A tyrosine on one of the target's loops is the most distinctive residue of this binding site, offering both an aromatic face and a hydroxyl group. Nearby lie phenylalanines, leucines and an aspartate. The target is chloroplast translation initiation factor IF-1, and the binder is an 89-residue miniprotein.

Target sequence: MNKQGLFQMEGLVIESLPNAMFRVRLQNGFVILAHISGKIRRNYIRIIVGDRVLCELTPYDLTKGRIVYRQRSTPRP

Starting binder sequence: SIYNLEITVYQEVIEIGGKRFIRIDRVDLVDENGNVETVESSLPFNAEDKELAEKIMIQIEMLKGFSLSEAKEILRRRFEYLEEKLRQQ

The two are predicted to dock like this:
């Protein structure tokens, strides 16, 4: 739980969707629909299938989240 | 790593206006060390809406991926939210 009372869980991006949306398989095995955070967008961080990400979740619908961090990964071509 | 909480839902079938509903009375959460947390509720959930009922079950199963304290807080905030929604109706 972060300092704002929101919950965080790591996941793997498994599908890219329109409008900067992604399906992310969380470490608990469940797949959620996630959008990128404003910080990700403003910093031009590209999210692609196979990236490991940190998702921010609300208690009101755990199947939807926000990608707030991309873990550094293997260089891309 | 992944948490694996044991979750027990205590519920009743109640009748409102000739239709059946499921009311969740409490949820018990037990971690692997035997620590227990309980979240109480008296809110009815309309289980005749199968999409809603399925969504609720998935949301409860997703709690197994959180720590005991996180799962308790998630449930507490969800029940408070749902109670407020009912009062606005």
């Amino acid at each position: 739980m972060n300092k704002q009372g929101l919950f965080q869980m790591e996941g793997l991006v498994i599908e890219s969707l329109p409008n900067a949306m992604f399906r992310v398989r969380l470490q608990n095995g469940f797949v959620i629909l996630a959008h990128i955070s404003g910080k990700i967008r403003r910093n031009y961080i590209r999210i692609i299938v196979g990236d490991r990400v940190l998702c921010e979740l609300t208690p009101y619908d755990l199947t939807k989240g926000r990608i707030v961090y991309r873990q550094r990964s293997t260089p891309r071509p | 790593s992944i948490y694996n909480l044991e979750i027990t839902v205590y519920q009743e079938v109640i009748e409102i206006g000739g239709k059946r509903f499921i009311r969740i009375d409490r949820v018990d959460l037990v971690d692997e060390n035997g620590n227990v947390e309980t979240v109480e509720s008296s809110l009815p959930f309309n289980a005749e809406d199968k999409e809603l009922a399925e969504k609720i079950m998935i949301q409860i199963e997703m709690l197994k991926g959180f720590s005991l304290s996180e799962a308790k807080e998630i449930l507490r905030r969800r029940f408070e939210y749902l109670e407020e929604k009912l009062r606005q109706q």

All structures and binding outcomes here come from computation, and none has been measured.

The starting binder meets the site mainly through two helices and the loop between them. Its first helix faces the target's Phe30, Asp61, Leu62 and Thr63. Its connecting loop and second helix cover the target's Phe7, Met9, Pro59 and the loop tyrosine, Tyr60. Each trial makes substitutions in the baseline, the best binder found up to that point.

## Trial 1: positions 59, 78 and 81

Isoleucine in place of Gln59, histidine in place of Arg78 and glycine in place of Tyr81 are together expected to reduce affinity sharply. In the baseline, Gln59 hydrogen-bonds to target Asp61 and the Leu62 backbone, while the other two engage target Tyr60. The variant has no reliable modelled pose. Isoleucine cannot make side-chain hydrogen bonds and glycine tends to destabilize helices, so several causes are plausible.

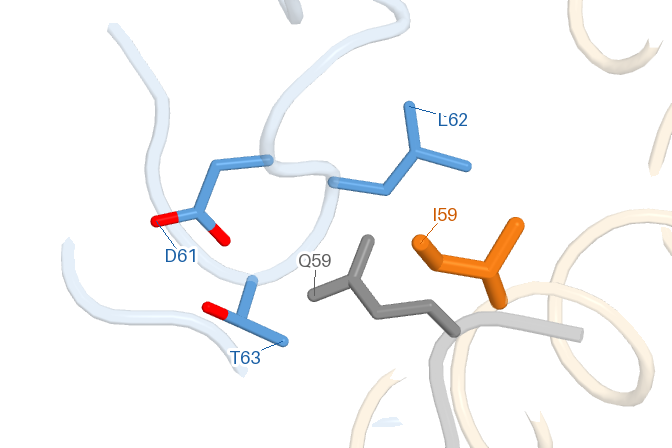
Isoleucine (orange) in place of Gln59 (gray), near target Asp61, Leu62 and Thr63 (blue). Here and below, any dashes link polar atoms that lie close in one sampled model; the description keeps to bonds found in a majority of the models.

## Trial 2: position 78

Phenylalanine in place of Arg78, on the second helix, is predicted to be helpful. The arginine's hydrogen bond to the backbone of target Tyr60 gives way to packing against that tyrosine. Binder Gln59 also trades its bond to target Asp61 for one to the Pro59 backbone. Burying an aromatic surface probably repays more than the flexible arginine's bond did. Phe78 joins the baseline.

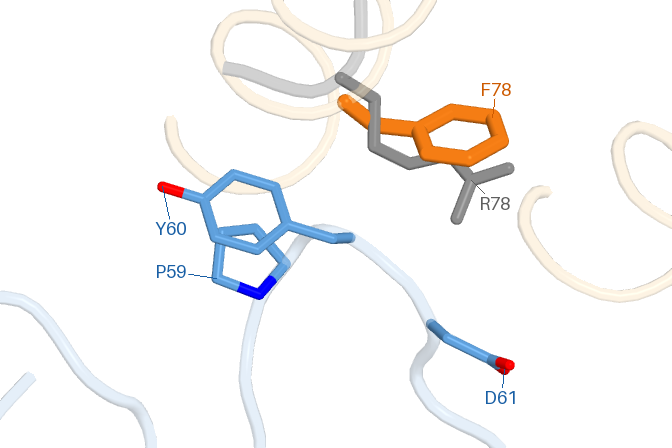
Phenylalanine in place of Arg78, with target Pro59, Tyr60 and Asp61.

## Trial 3: positions 1, 55 and 77

With alanine in place of Ser1, valine in place of Lys55 and glutamine in place of Arg77, the binder scores below the baseline. The first two give up only marginal contacts. Gln77 still rests on target Pro59 but lacks the arginine's hydrogen bonds to target Tyr60 and the Gly5 backbone. Its shorter reach is a likely cause, although the substitution is not tested alone.

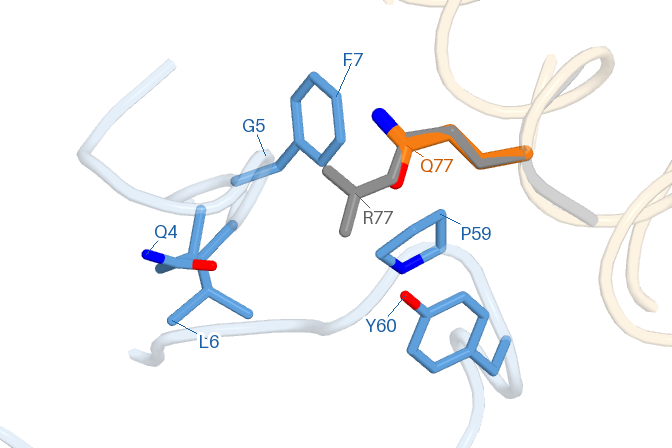
Glutamine in place of Arg77, with target Gly5, Phe7, Pro59 and Tyr60.

## Trial 4: positions 62 and 66

Leucine in place of Met62 and methionine in place of Phe66 are predicted to diminish binding greatly. The new leucine, on the first helix, keeps the methionine's partners: target Phe30, Leu62 and Thr63. In the loop, Met66 still touches target Leu62 but loses Met9. Both substitutions preserve hydrophobicity, which suggests that shape matters here too.

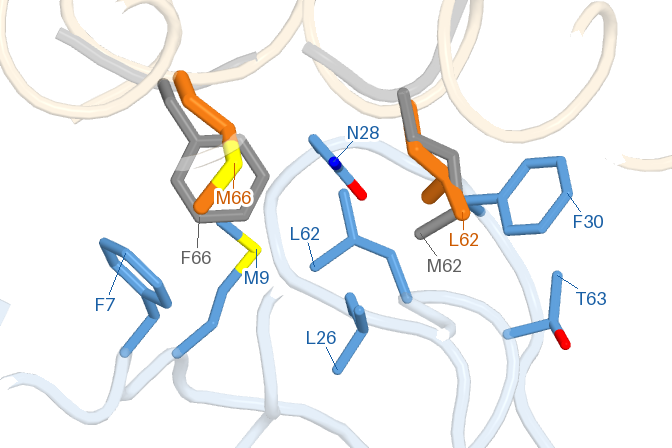
Leucine in place of Met62 and methionine in place of Phe66, with target Met9, Phe30, Leu62 and Thr63.

## Trial 5: positions 66, 77 and 78

A variant with tyrosine in place of Phe66, glutamine in place of Arg77 and glutamate in place of Phe78 underperforms badly in silico. It cannot be placed on the target with confidence. A hydroxyl may be unwelcome beside target Met9 and Leu62, and glutamate puts a charge where a ring met target Tyr60. The arginine's hydrogen bonds are also at risk.

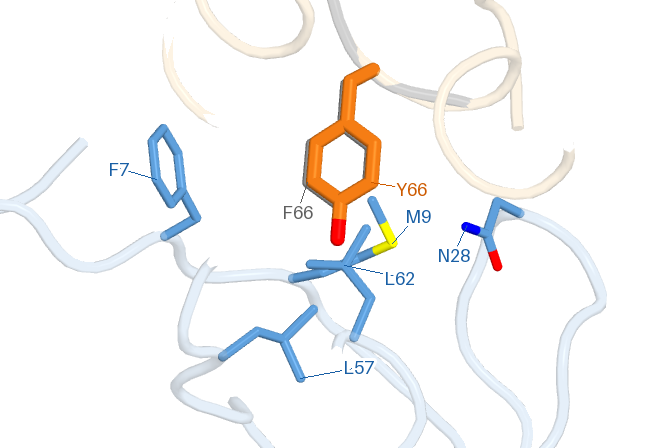
Tyrosine in place of Phe66, laid onto the earlier design's pose, with target Phe7, Met9, Leu57 and Leu62.

## Trial 6: positions 62 and 66

Valine in place of Met62, paired with methionine in place of Phe66, scores far below the baseline. No dependable pose emerges. The original pair covers a hydrophobic stretch of the target from Phe30 across Leu62 to Met9, and two smaller side chains may leave it poorly filled.

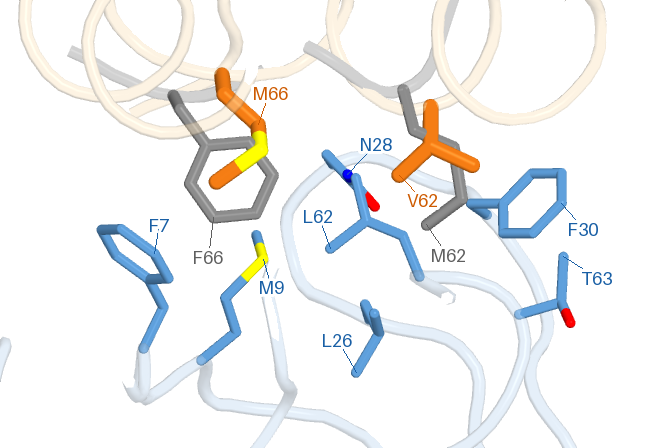
Valine in place of Met62 and methionine in place of Phe66, with target Met9, Phe30, Leu62 and Thr63.

## Trial 7: positions 59, 73 and 78

Lysine in place of Gln59, methionine in place of Glu73 and histidine in place of Phe78 are predicted to be very harmful. The baseline residues respectively bond to the backbone of target Pro59 and Leu62, touch target Phe7 and pack against target Tyr60. With the new pose uncertain, one can only suspect that lysine poorly mimics an amide and that histidine is too polar a ring.

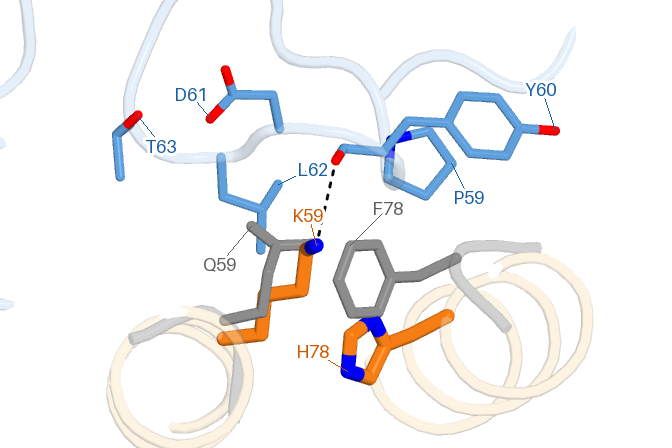
Lysine in place of Gln59 and histidine in place of Phe78, with target Pro59, Tyr60, Asp61 and Leu62.

## Trial 8: position 66

Leucine in place of Phe66, with nothing else changed, is expected to reduce affinity substantially. The leucine keeps target Met9 and gains Phe7 but loses Leu62. Binder Glu70 and Glu73 come away from target Phe7, while Glu73 and Ile74 pick up target Met1. New contacts evidently need not compensate for old ones. The broad, flat ring probably fills this patch in a way that leucine cannot.

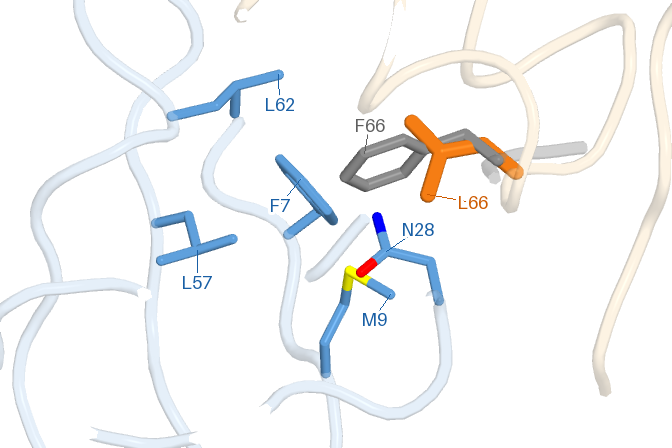
Leucine in place of Phe66, with target Phe7, Met9, Leu57 and Leu62.

## Trial 9: positions 2, 66 and 77

The combination of glutamine in place of Ile2, isoleucine in place of Phe66 and threonine in place of Arg77 scores far below the baseline. Its position on the target is unresolved. Ile2 only grazes target Gln27, so likelier causes are the missing ring at 66 and a threonine too short to span target Gly5 and Tyr60.

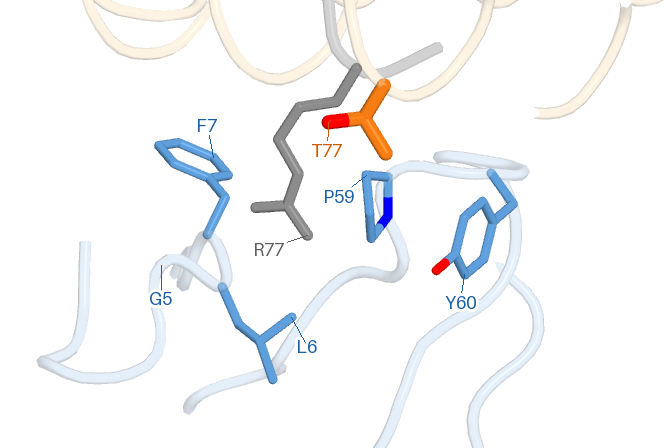
Threonine in place of Arg77, with target Gly5, Phe7, Pro59 and Tyr60.

## Trial 10: positions 73, 74 and 78

Lysine in place of Glu73, leucine in place of Ile74 and leucine in place of Phe78 are predicted to diminish binding severely. Positions 73 and 74 both exchange target Phe7 for Met1, though Leu74 retains target Pro59 and Leu62. Leu78 merely brushes target Pro59 and Tyr60. The second helix thus loosens its hold on two aromatic residues, which may account for the result.

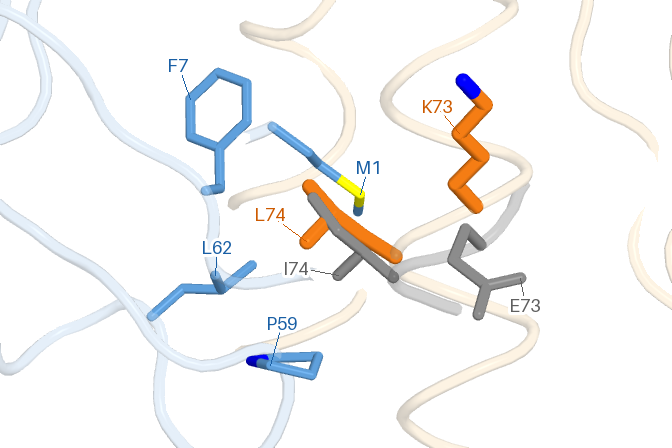
Leucine in place of Ile74 and lysine in place of Glu73, with target Met1, Phe7, Pro59 and Leu62.

## Trial 11: positions 61 and 70

With lysine in place of Glu61 and aspartate in place of Glu70, the binder outperforms the baseline in silico. Position 61 packs against target Phe30 despite the charge reversal, presumably through its methylene groups. Asp70 stays against target Phe7 and adds a hydrogen bond to the Met1 backbone, and binder Phe66 now reaches target Leu57. The shorter acid may be better placed for bonding, but credit belongs to the pair. Both are carried forward.

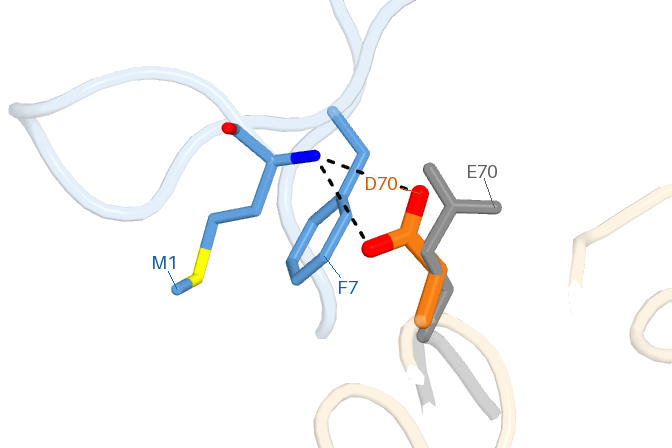
Aspartate in place of Glu70, with target Met1 and Phe7.

## Trial 12: positions 59 and 62

Asparagine in place of Gln59 and lysine in place of Met62 are expected to reduce affinity greatly. Asn59 preserves the hydrogen bonds to the target backbone at Pro59 and Leu62, though it no longer packs on Asp61. Lys62 loses target Thr63 and the backbone bond to Asn28, which binder Gly65 now engages. Bringing a charge against target Phe30 and Leu62 is plausibly the greater cost.

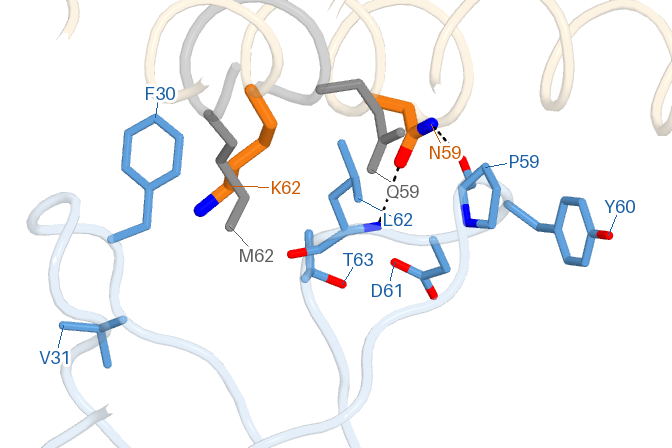
Lysine in place of Met62 and asparagine in place of Gln59, with target Phe30, Pro59, Asp61, Leu62 and Thr63.

## Trial 13: position 62

On its own, valine in place of Met62 is predicted to be strongly harmful. It keeps the backbone bond to target Asn28 and the packing on target Phe30 and Leu62, but falls short of Thr63. Valine also suits helices less well. Since the earlier leucine variant reached that threonine and still fared poorly, albeit with a second substitution, methionine's flexible fit may matter as well as its length.

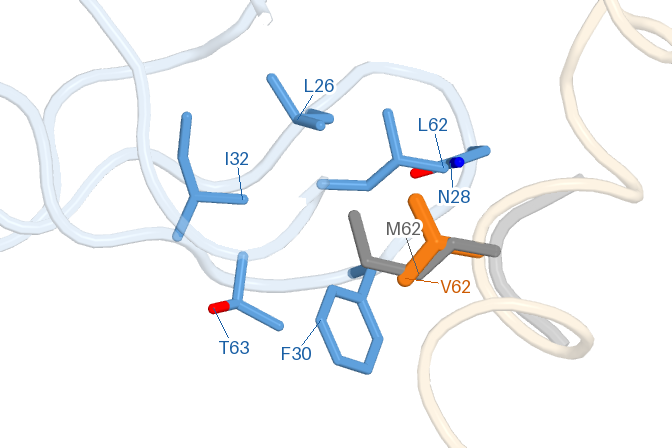
Valine in place of Met62, with target Asn28, Phe30, Leu62 and Thr63.

## Trial 14: positions 55 and 70

Alanine in place of Lys55, together with serine in place of Asp70, scores below the baseline. Ala55 gives up faint contact with target Tyr60 and Asp61. Ser70 loses the bond to target Met1 and hardly meets Phe7, while binder Arg77 releases target Gly5. Weaker anchoring of the target's N-terminal segment is a reasonable explanation, though the lost lysine may contribute.

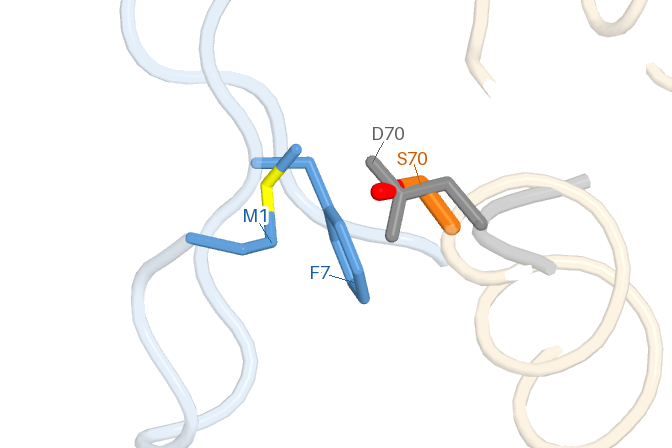
Serine in place of Asp70, with target Met1 and Phe7.

## Trial 15: positions 59, 71 and 74

Asparagine in place of Gln59, serine in place of Ala71 and phenylalanine in place of Ile74 are predicted to boost binding. Asn59 keeps its packing and the backbone bond to target Leu62, but not the bond to Pro59. Ser71 makes a glancing contact with target Phe7, and Phe74 covers target Phe7 and Leu62 while leaving Pro59.

Elsewhere, binder Leu63 gains target Phe7 and binder Ile2 settles against target Gln27 and Asn28, although binder Phe66, Glu73 and Arg77 each shed some packing. Closer enclosure of Phe7 may explain the gain. All three substitutions enter the baseline, and asparagine's presence here strengthens the suspicion against lysine in trial 12.

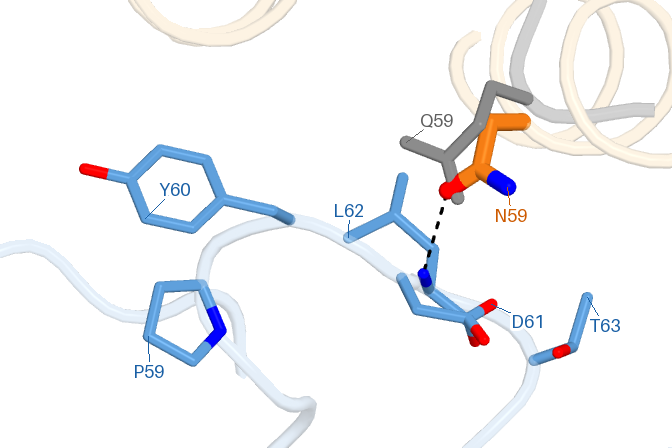
Asparagine in place of Gln59, with target Pro59, Asp61 and Leu62.

## Trial 16: positions 59 and 63

Tyrosine in place of Asn59 and phenylalanine in place of Leu63 underperform by a wide margin in silico. The complex cannot be modelled reliably. The original residues sit against target Asp61, Leu62 and Phe7, where two bulky rings may crowd the interface and displace the asparagine's hydrogen bond.

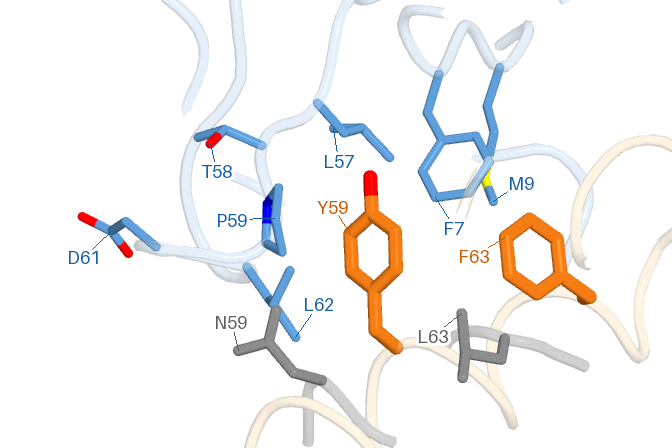
Tyrosine in place of Asn59 and phenylalanine in place of Leu63, with target Phe7, Asp61 and Leu62.

## Trial 17: positions 2, 61 and 71

Valine in place of Ile2, glutamine in place of Lys61 and tyrosine in place of Ser71 are expected to reduce affinity markedly. Val2 loses target Gln27 and Asn28, Gln61 stays on target Phe30, and Tyr71 finds no steady partner. Binder Asn59 also stops packing against target Leu62. These modest changes do not clearly explain so large a drop.

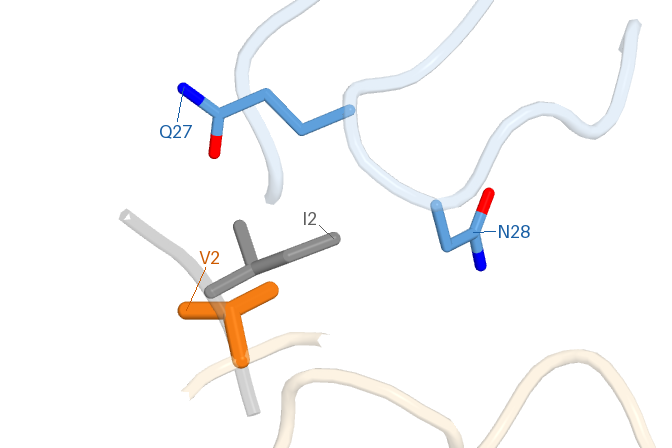
Valine in place of Ile2, with target Gln27 and Asn28.

## Trial 18: positions 70, 71 and 74

With glutamine in place of Asp70, alanine in place of Ser71 and isoleucine in place of Phe74, the binder scores far below the baseline. The last two restore starting residues, and Ile74 regains target Pro59. However, Gln70 loses target Met1 and scarcely touches Phe7, which Ala71 leaves altogether. Binder Ile2 detaches, and binder Lys55 loses a salt bridge to target Asp61. Losing the aspartate's bond and the ring at 74 may both matter.

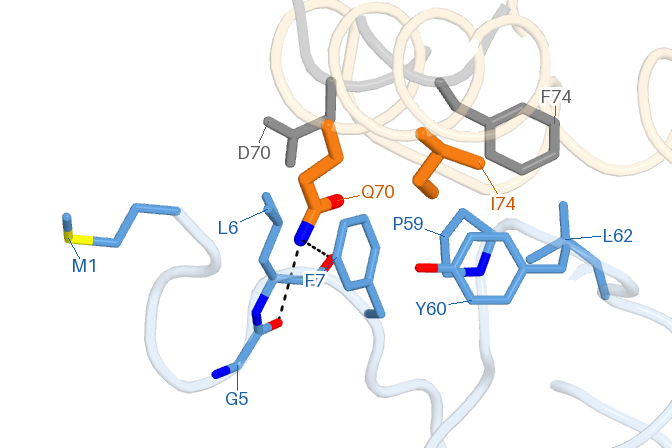
Isoleucine in place of Phe74 and glutamine in place of Asp70, with target Met1, Phe7, Pro59 and Leu62.

## What the target favors

The best design is the one from trial 15, carrying Asn59, Lys61, Asp70, Ser71, Phe74 and Phe78. It scores far above the starting binder, and its interface is predicted with confidence.

Final binder sequence: SIYNLEITVYQEVIEIGGKRFIRIDRVDLVDENGNVETVESSLPFNAEDKELAEKIMINIKMLKGFSLSDSKEFLRRFFEYLEEKLRQQ

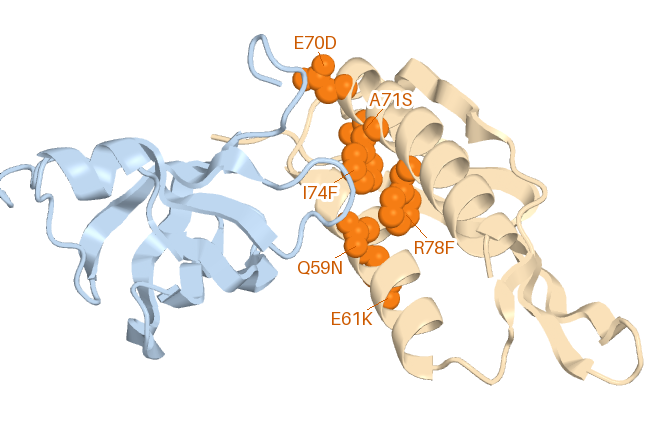
The final complex, with the target pale blue, the binder pale orange and side chains that differ from the start as orange spheres.

The predictions favor a closely fitted hydrophobic center. Single substitutions give the firmest evidence: the binder does best with methionine at 62 against target Phe30, Leu62 and Thr63, phenylalanine at 66 against target Phe7, Met9 and Leu57, and phenylalanine at 78 against target Tyr60. Phenylalanine at 74, over target Phe7 and Leu62, is supported only in combination.

Around this center, and again on evidence from combined substitutions, the predictions favor polar side chains that reach the target's backbone: an amide at 59 for Leu62, aspartate at 70 for Met1 and arginine at 77 for Gly5. The best design also retains Lys55 opposite target Asp61 and Tyr81 against target Tyr60.

They argue against shortening Met62 or replacing Phe66, even with another hydrophobic residue, and more tentatively against charge at 62 or 78 and bulky rings at 59 and 63 together. On this target, predicted affinity appears to depend on side-chain shape as much as on chemical class.